# Fitting a minibinder to TsaE, swap by swap

How does a small helical protein hold a site where greasy side chains sit among charges and exposed backbone? Covering the oily parts is favorable, but polar groups that lose their water need new partners. Here the site belongs to the tRNA threonylcarbamoyladenosine biosynthesis protein TsaE from the Patescibacteria group, and the binder has 77 residues in three helices.

All structures and changes in binding described here are computed, and none has been checked by measurement.

Target sequence: MEKICRTADETKRVAKDLALTLTGGELVLLDGALGAGKTTFVQGLAEALGAKTSARSPTFTVMNIYPTDHPSVKQLVHLDFYRLAKPEEVHALGLEDWLGRADAVVAAEWPPETLPVSPGTPVVRVAIRGTGTDPREITVEKTTA

Starting binder: SDEERREEIIDYLQAQLEKAQRFRERAAAEGDPDQREGFGQLVDLSARYLDAAKQAPPEEAEAILEQFAREKDEIMN

The predicted pose of the binder on its target:
């Protein structure tokens, strides 16, 4: 799926369309430049999944867990790996508790080259191209780990 | 003490510079000029604030860190 988006609301609409296909257990990998709209895309997912807006882990800026109001997706886990102070701290996040979990969707910005993903995990690759005031080209590609 | 806190801030800013440099190198290896440019901005920002923290009186270091965090968030988001 490919879309041209000129506004944050259009970026969120692409995310909302993707959310219609999510059932739980998906890993959504976000790729794009700084300021391209990766976080805006995650906000669109959160809105479509009925996420509560108040819960943030007070101990981590890397991982934010949003309880959701959805038939099969009970939590949206938003990861921003650029916020890790050191690469080795990834092991303290407990990612294995969330990756592939049937009632959760994990959306990751700046993922490391390897993640501890079980074979068969549904993966959605979201690429956002464009910077500044330019339109964004968003591609959504589904695969399996 | 203020001097101990300044040293912590300098170490943090050094780590931020090194992280931005690693991600810029990754973007270059992947052939992504927009990401390379964005991380270049973080490299420049981190280097400027690292220098400022090293030059400043210890009691000013916390304010330097706070301003760095605001400008970093603007680039990141």
């Amino acid at each position: 799926m490919e879309k041209i988006c000129r506004t944050a609301d259009e970026t969120k609409r692409v995310a909302k369309d993707l959310a219609l296909t999510l059932t739980g257990g998906e890993l959504v990998l976000l790729d794009g430049a700084l300021g391209a709209g990766k976080t805006t895309f995650v906000q669109g997912l959160a809105e479509a999944l009925g996420a509560k807006t108040s819960a943030r882990s007070p101990t981590f800026t890397v991982m934010n867990i949003y309880p959701t109001d959805h038939p099969s997706v009970k939590q949206l886990v938003h990861l921003d790996f650029y916020r890790l102070a050191k690469p080795e701290e990834v092991h303290a996040l407990g990612l294995e508790d969330w990756l592939g979990r049937a009632d959760a969707v994990v959306a990751a910005e700046w993922p490391p080259e390897t993640l501890p993903v079980s074979p068969g995990t549904p993966v959605v690759r979201v690429a956002i191209r464009g910077t500044g005031t330019d339109p964004r080209e968003i591609t959504v590609e589904k695969t399996t780990a | 003490s203020d001097e101990e806190r300044r040293e912590e801030i300098i170490d943090y800013l050094q780590a931020q510079l090194e992280k931005a440099q690693r991600f810029r190198e990754r973007a270059a290896a992947e052939g992504d000029p927009d990401q390379r440019e964005g991380f270049g901005q973080l490299v420049d920002l981190s280097a400027r604030y690292l220098d400022a923290a090293k030059q400043a009186p210890p009691e000013e270091a916390e304010a330097i860190l706070e301003q760095f965090a605001r400008e970093k968030d603007e680039i990141m988001n």

Each design is compared with the incumbent, the best binder so far. Swaps are always in the binder.

## Asp34Lys

Q: What does reversing a charge on helix 2 do?

A: Asp34Lys is predicted to weaken binding. Asp34 rests against the target's Thr131, but the variant cannot be placed reliably, so the cause is unclear. The starting binder stays.

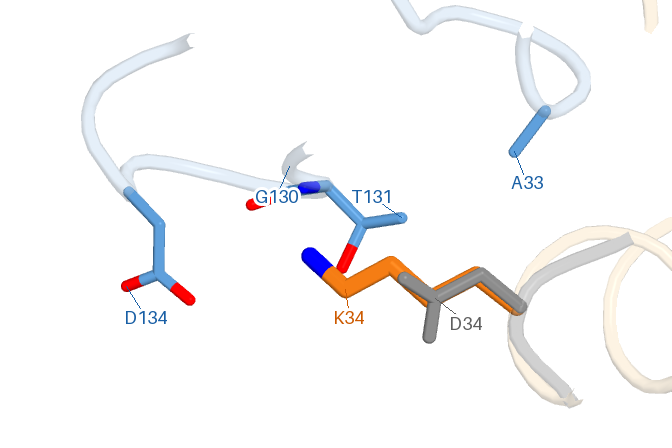
Asp34Lys laid onto the earlier pose near target Thr131 and Asp134, with the old side chain gray, the new one orange and target residues blue. Dashes in these pictures mark polar contacts in a single prediction; the text goes by what most predictions agree on, which may be fewer bonds.

## Met76His

Q: Can histidine replace a methionine on helix 3?

A: Met76His is predicted to bind worse. Met76 lies against the target's Leu34 and Tyr82. With no dependable pose for the variant, what histidine does here is unknown. The swap is dropped.

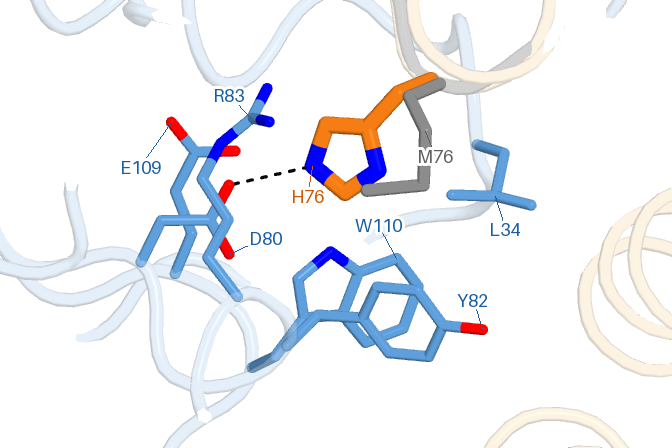
Met76His with target Leu34, Asp80, Tyr82 and Trp110.

## Gln16Met

Q: What if a helix 1 glutamine turns nonpolar?

A: Gln16Met is predicted to bind far more tightly and becomes the incumbent. Gln16 has no lasting target contact, whereas methionine meets the target's Tyr82, plausibly burying more of its ring. Binder Tyr12 and Lys19 also gain hydrogen bonds to target backbone, although helix 2 gives up some packing.

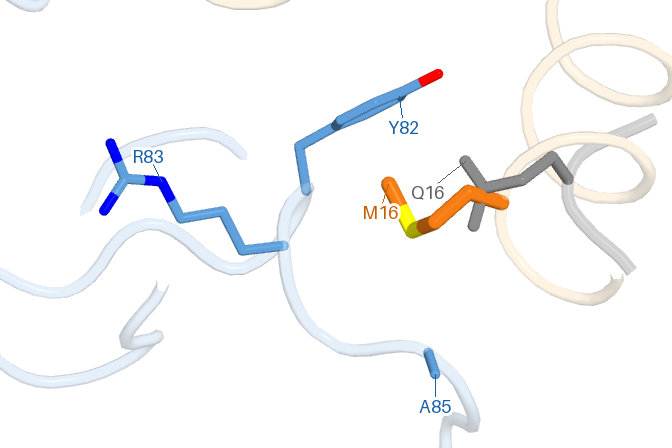
Gln16Met with target Tyr82, Arg83 and Ala85.

## Tyr12Asp + Gln35Leu

Q: How do an acid on helix 1 and a leucine on helix 2 fare?

A: Tyr12Asp + Gln35Leu is predicted to destabilize the complex greatly. Tyr12 and Gln35 hydrogen-bond to the backbone of target Arg83 and Leu34, respectively. Aspartate is much shorter than tyrosine, and leucine's side chain cannot hydrogen-bond. Either could matter, but the new pose is uncertain. Neither is kept.

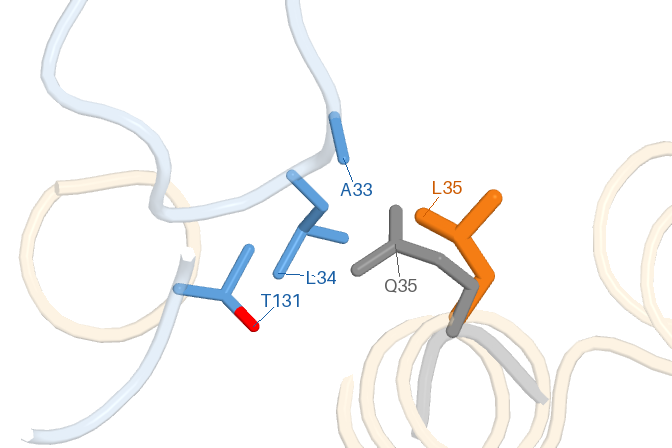
Gln35Leu laid onto the earlier pose near target Ala33, Leu34 and Thr131.

## Ala20Phe + Gln35Ser

Q: What if one side chain grows while another shrinks?

A: Much weaker binding is predicted for Ala20Phe + Gln35Ser, again without a trustworthy pose. Ala20 only grazes the target's Tyr82. Phenylalanine may crowd that ring, or serine may fall short of target Ala33 and Leu34, which Gln35 reaches. The incumbent stands.

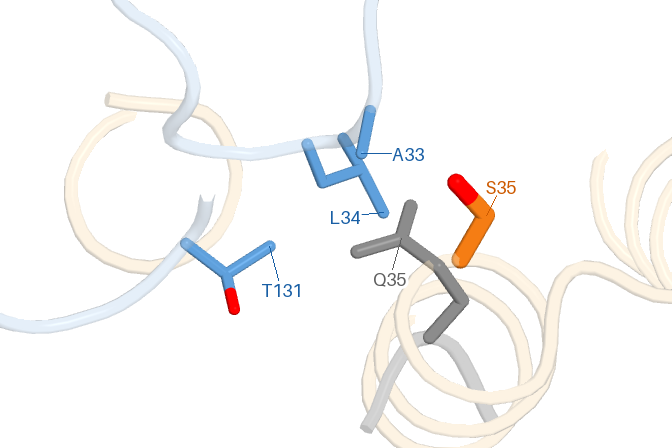
Gln35Ser with target Ala33, Leu34 and Thr131.

## Leu65Met + Ile75Glu

Q: Does helix 3 respond to a methionine and a glutamate?

A: Leu65Met + Ile75Glu leaves predicted binding about the same. Methionine leans on the target's Phe60 as leucine does, and position 75 stays at the fringe of target Leu34. Elsewhere, binder Leu42 gains packing while Met16 loses some. Neither swap carries forward.

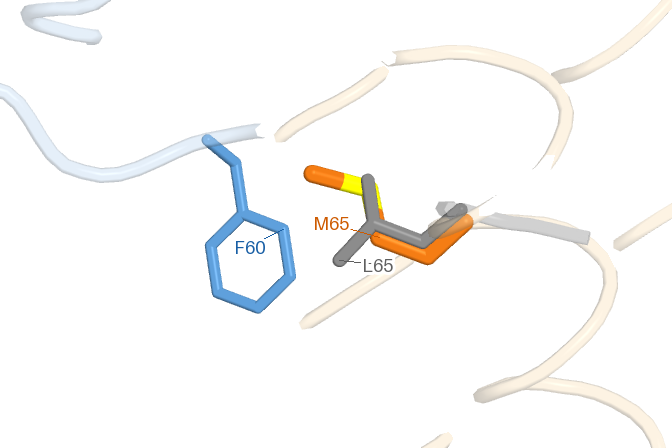
Leu65Met with target Phe60.

## Ala15Leu + Leu42His

Q: What comes of a larger residue at 15 and a polar ring at 42?

A: Ala15Leu + Leu42His is predicted to bind far worse and is discarded. Leu15 extends alanine's contact with target Ala85 to Lys86. His42 presses on target Leu34 and Tyr82, which leucine only brushes, and hydrogen-bonds to the tyrosine. These added contacts don't explain the loss, though burying a polar ring could be costly.

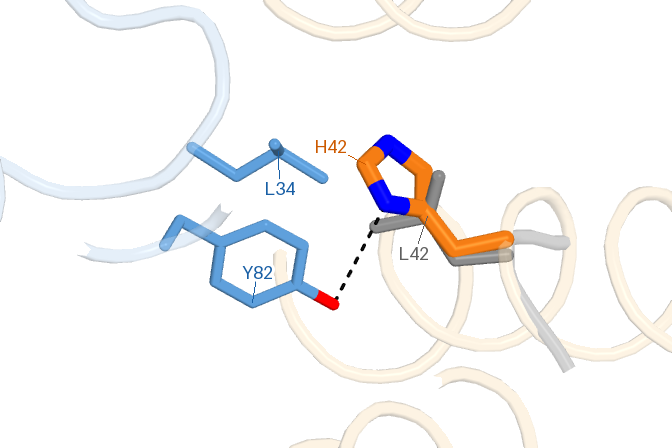
Leu42His with target Leu34 and Tyr82.

## Phe68Tyr + Lys72Phe

Q: What do two aromatic swaps on helix 3 bring?

A: Phe68Tyr + Lys72Phe is predicted to stabilize the complex, making it the new incumbent. Tyr68 reaches the target's Phe60, where Phe68 has no stable contact. Lys72 touches target Tyr82 but puts a positive charge beside Arg83, while Phe72 nestles against both and Phe60. Less repulsion and more packing probably help, though the swaps' shares cannot be separated.

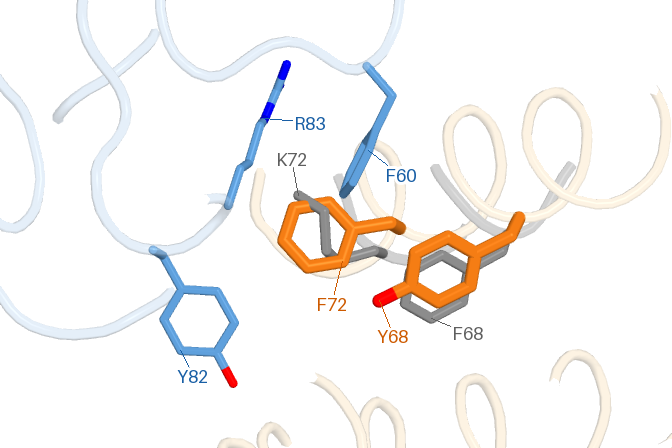
Phe68Tyr and Lys72Phe with target Phe60, Tyr82 and Arg83.

## Lys19Leu

Q: Can leucine stand in for a helix 1 lysine?

A: Lys19Leu is predicted to bind much more weakly and is rejected. Both residues lie against the target's Tyr82, but only lysine hydrogen-bonds to the backbone of target Phe81, Tyr82 and Leu84. Leucine likely leaves those carbonyl oxygens without a partner.

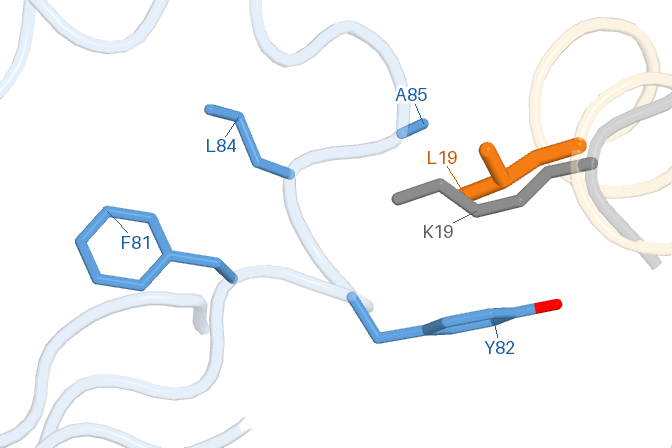
Lys19Leu with target Phe81, Tyr82, Leu84 and Ala85.

## Phe23Lys + Asn77Asp

Q: What happens with new charges on helix 1 and at the C-terminus?

A: Predicted binding weakens with Phe23Lys + Asn77Asp. Lys23 still touches the target's Tyr82 and Trp110, perhaps less snugly than a ring. Asp77 loses asparagine's hydrogen bond to target Thr39, and binder Lys19 loses its bond to target Phe81. The incumbent stays.

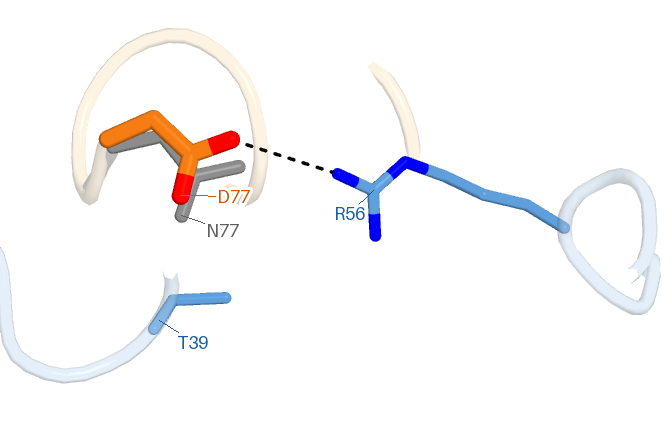
Asn77Asp with target Thr39 and Arg56.

## Glu25Asp + Asp34Lys

Q: How does Lys34 behave in the current binder, alongside a shorter acid?

A: Glu25Asp + Asp34Lys is predicted to bind about as well as the incumbent, which remains. Neither acid at 25 engages the target. Lys34 trades a glancing contact with target Thr131 for a salt bridge to Asp134, whose benefit may be offset by the cost of shedding water.

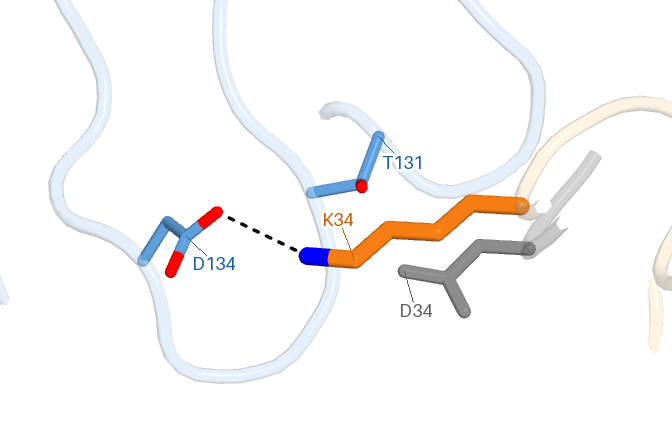
Asp34Lys with target Thr131 and Asp134.

## Met16Glu + Phe39Leu

Q: What about an acid at 16 and a smaller hydrophobe at 39?

A: Met16Glu + Phe39Leu is predicted to destabilize the complex severely. Glu16 abandons methionine's contacts with target Tyr82 and Ala85. Leu39 keeps target Leu34 and Trp110 but loses Tyr82, and binder Tyr12 disengages too. Uncovering the target's tyrosine is a plausible cause. Both swaps are dropped.

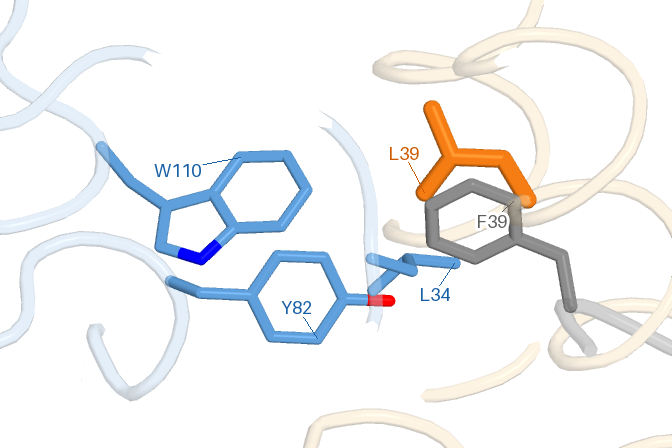
Phe39Leu with target Leu34, Tyr82 and Trp110.

## Ala15Gly + Met76His

Q: How does His76 fare now, paired with a glycine?

A: Ala15Gly + Met76His is predicted to bind more tightly and takes over as incumbent. His76 keeps methionine's packing against target Leu34 and Tyr82 and adds hydrogen bonds to Asp80, Trp110 and, backbone to backbone, Gly35. Gly15 eases off target Ala85, while binder Asp11 gains a salt bridge to Lys86. Since His76 alone lowers predicted binding in the starting binder, the gain may depend on Gly15 or on earlier swaps.

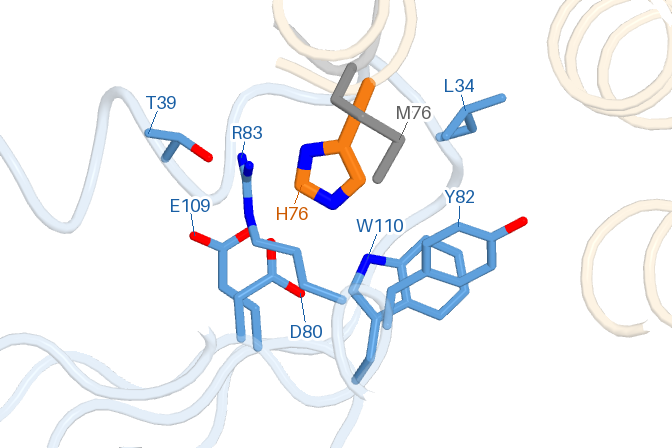
Met76His with target Leu34, Asp80, Tyr82 and Trp110.

## Phe23His

Q: Will a different ring serve at position 23?

A: Phe23His is predicted to bind worse and is not kept. Both rings contact the target's Tyr82 and Trp110, so the contacts alone give no reason. As with lysine, a more polar side chain probably suits this aromatic patch less.

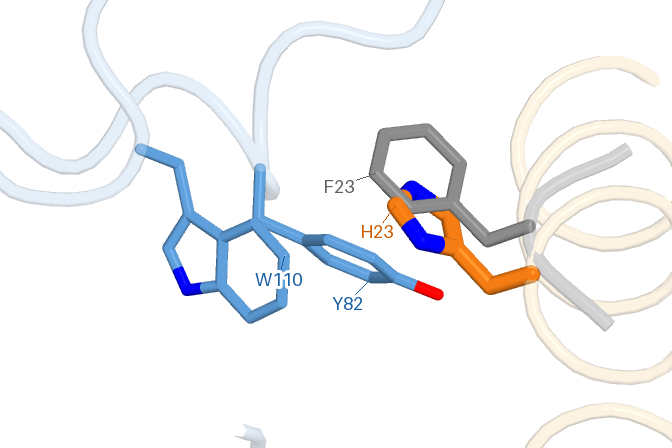
Phe23His with target Tyr82 and Trp110.

## Ala20Tyr

Q: What does a tyrosine do at position 20?

A: Ala20Tyr brings a large drop in predicted binding. Unlike alanine, it packs against target Tyr82 and Trp110 and hydrogen-bonds to Tyr82's backbone. Yet binder Met16, Lys19 and Phe23 all lose their packing on that ring, suggesting that the newcomer displaces them. Alanine stays.

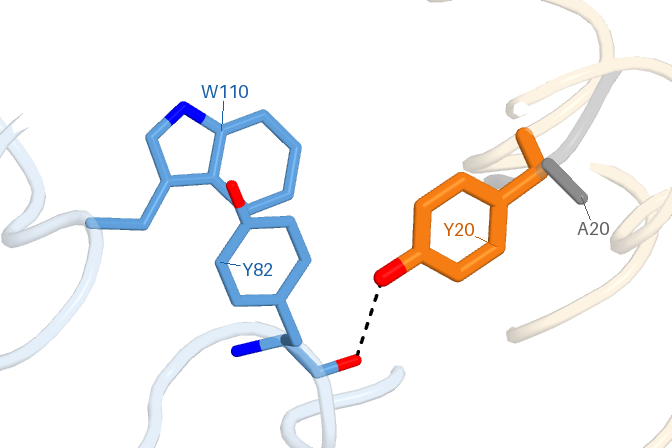
Ala20Tyr with target Tyr82 and Trp110.

## Phe39Asn + Asp73Phe

Q: What if helix 2 loses a ring and helix 3 gains one?

A: Phe39Asn + Asp73Phe is predicted to bind far more weakly. Asn39 offers a hydrogen bond to target Tyr82 in place of packing across Leu34, Tyr82 and Trp110. Phe73 merely skims target Arg83, forfeiting aspartate's salt bridge. Either loss could contribute, and the incumbent holds.

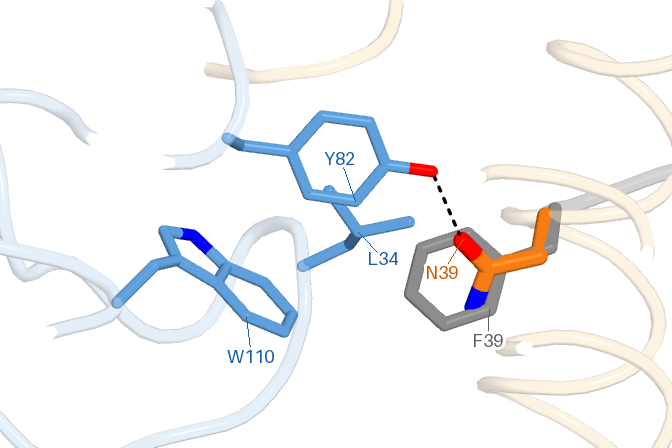
Phe39Asn with target Leu34, Tyr82 and Trp110.

## The resulting binder

The best design carries Ala15Gly + Gln16Met + Phe68Tyr + Lys72Phe + Met76His. It is predicted to bind far more tightly than the start, with a confidently modelled interface.

Final binder: SDEERREEIIDYLQGMLEKAQRFRERAAAEGDPDQREGFGQLVDLSARYLDAAKQAPPEEAEAILEQYAREFDEIHN

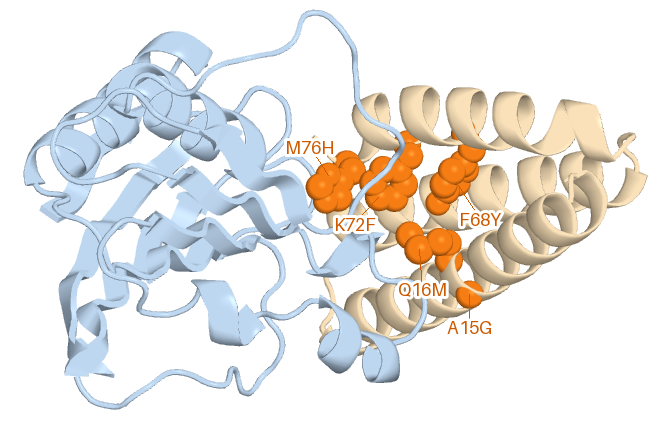
The final complex, with the target pale blue, the binder pale orange and side chains that differ from the start as orange spheres.

## What TsaE wants from a binder

The predictions favor surrounding the target's Tyr82 with nonpolar side chains: methionine at binder position 16, phenylalanines at 23, 39 and 72, and leucine at 42. Binder Tyr12, Tyr68 and Phe72 cover the target's Phe60.

They also favor polar groups with well-placed partners, most clearly binder Lys19 against the target's backbone. In the best model, Tyr12 and Gln35 also bond to target backbone, His76 to target Asp80 and Trp110, and Asn77 to target Thr39. Binder Asp11 and Asp73 pair with target Lys86 and Arg83. Most of these are tested only in combination, or not at all.

The predictions disfavor bulk at binder position 20, polar replacements at 23, and designs that shrink Phe39 or put an acid at 16. A positive charge beside the target's Arg83 also looks unhelpful. Extra contacts are no guarantee of better predicted binding, especially when they displace existing ones.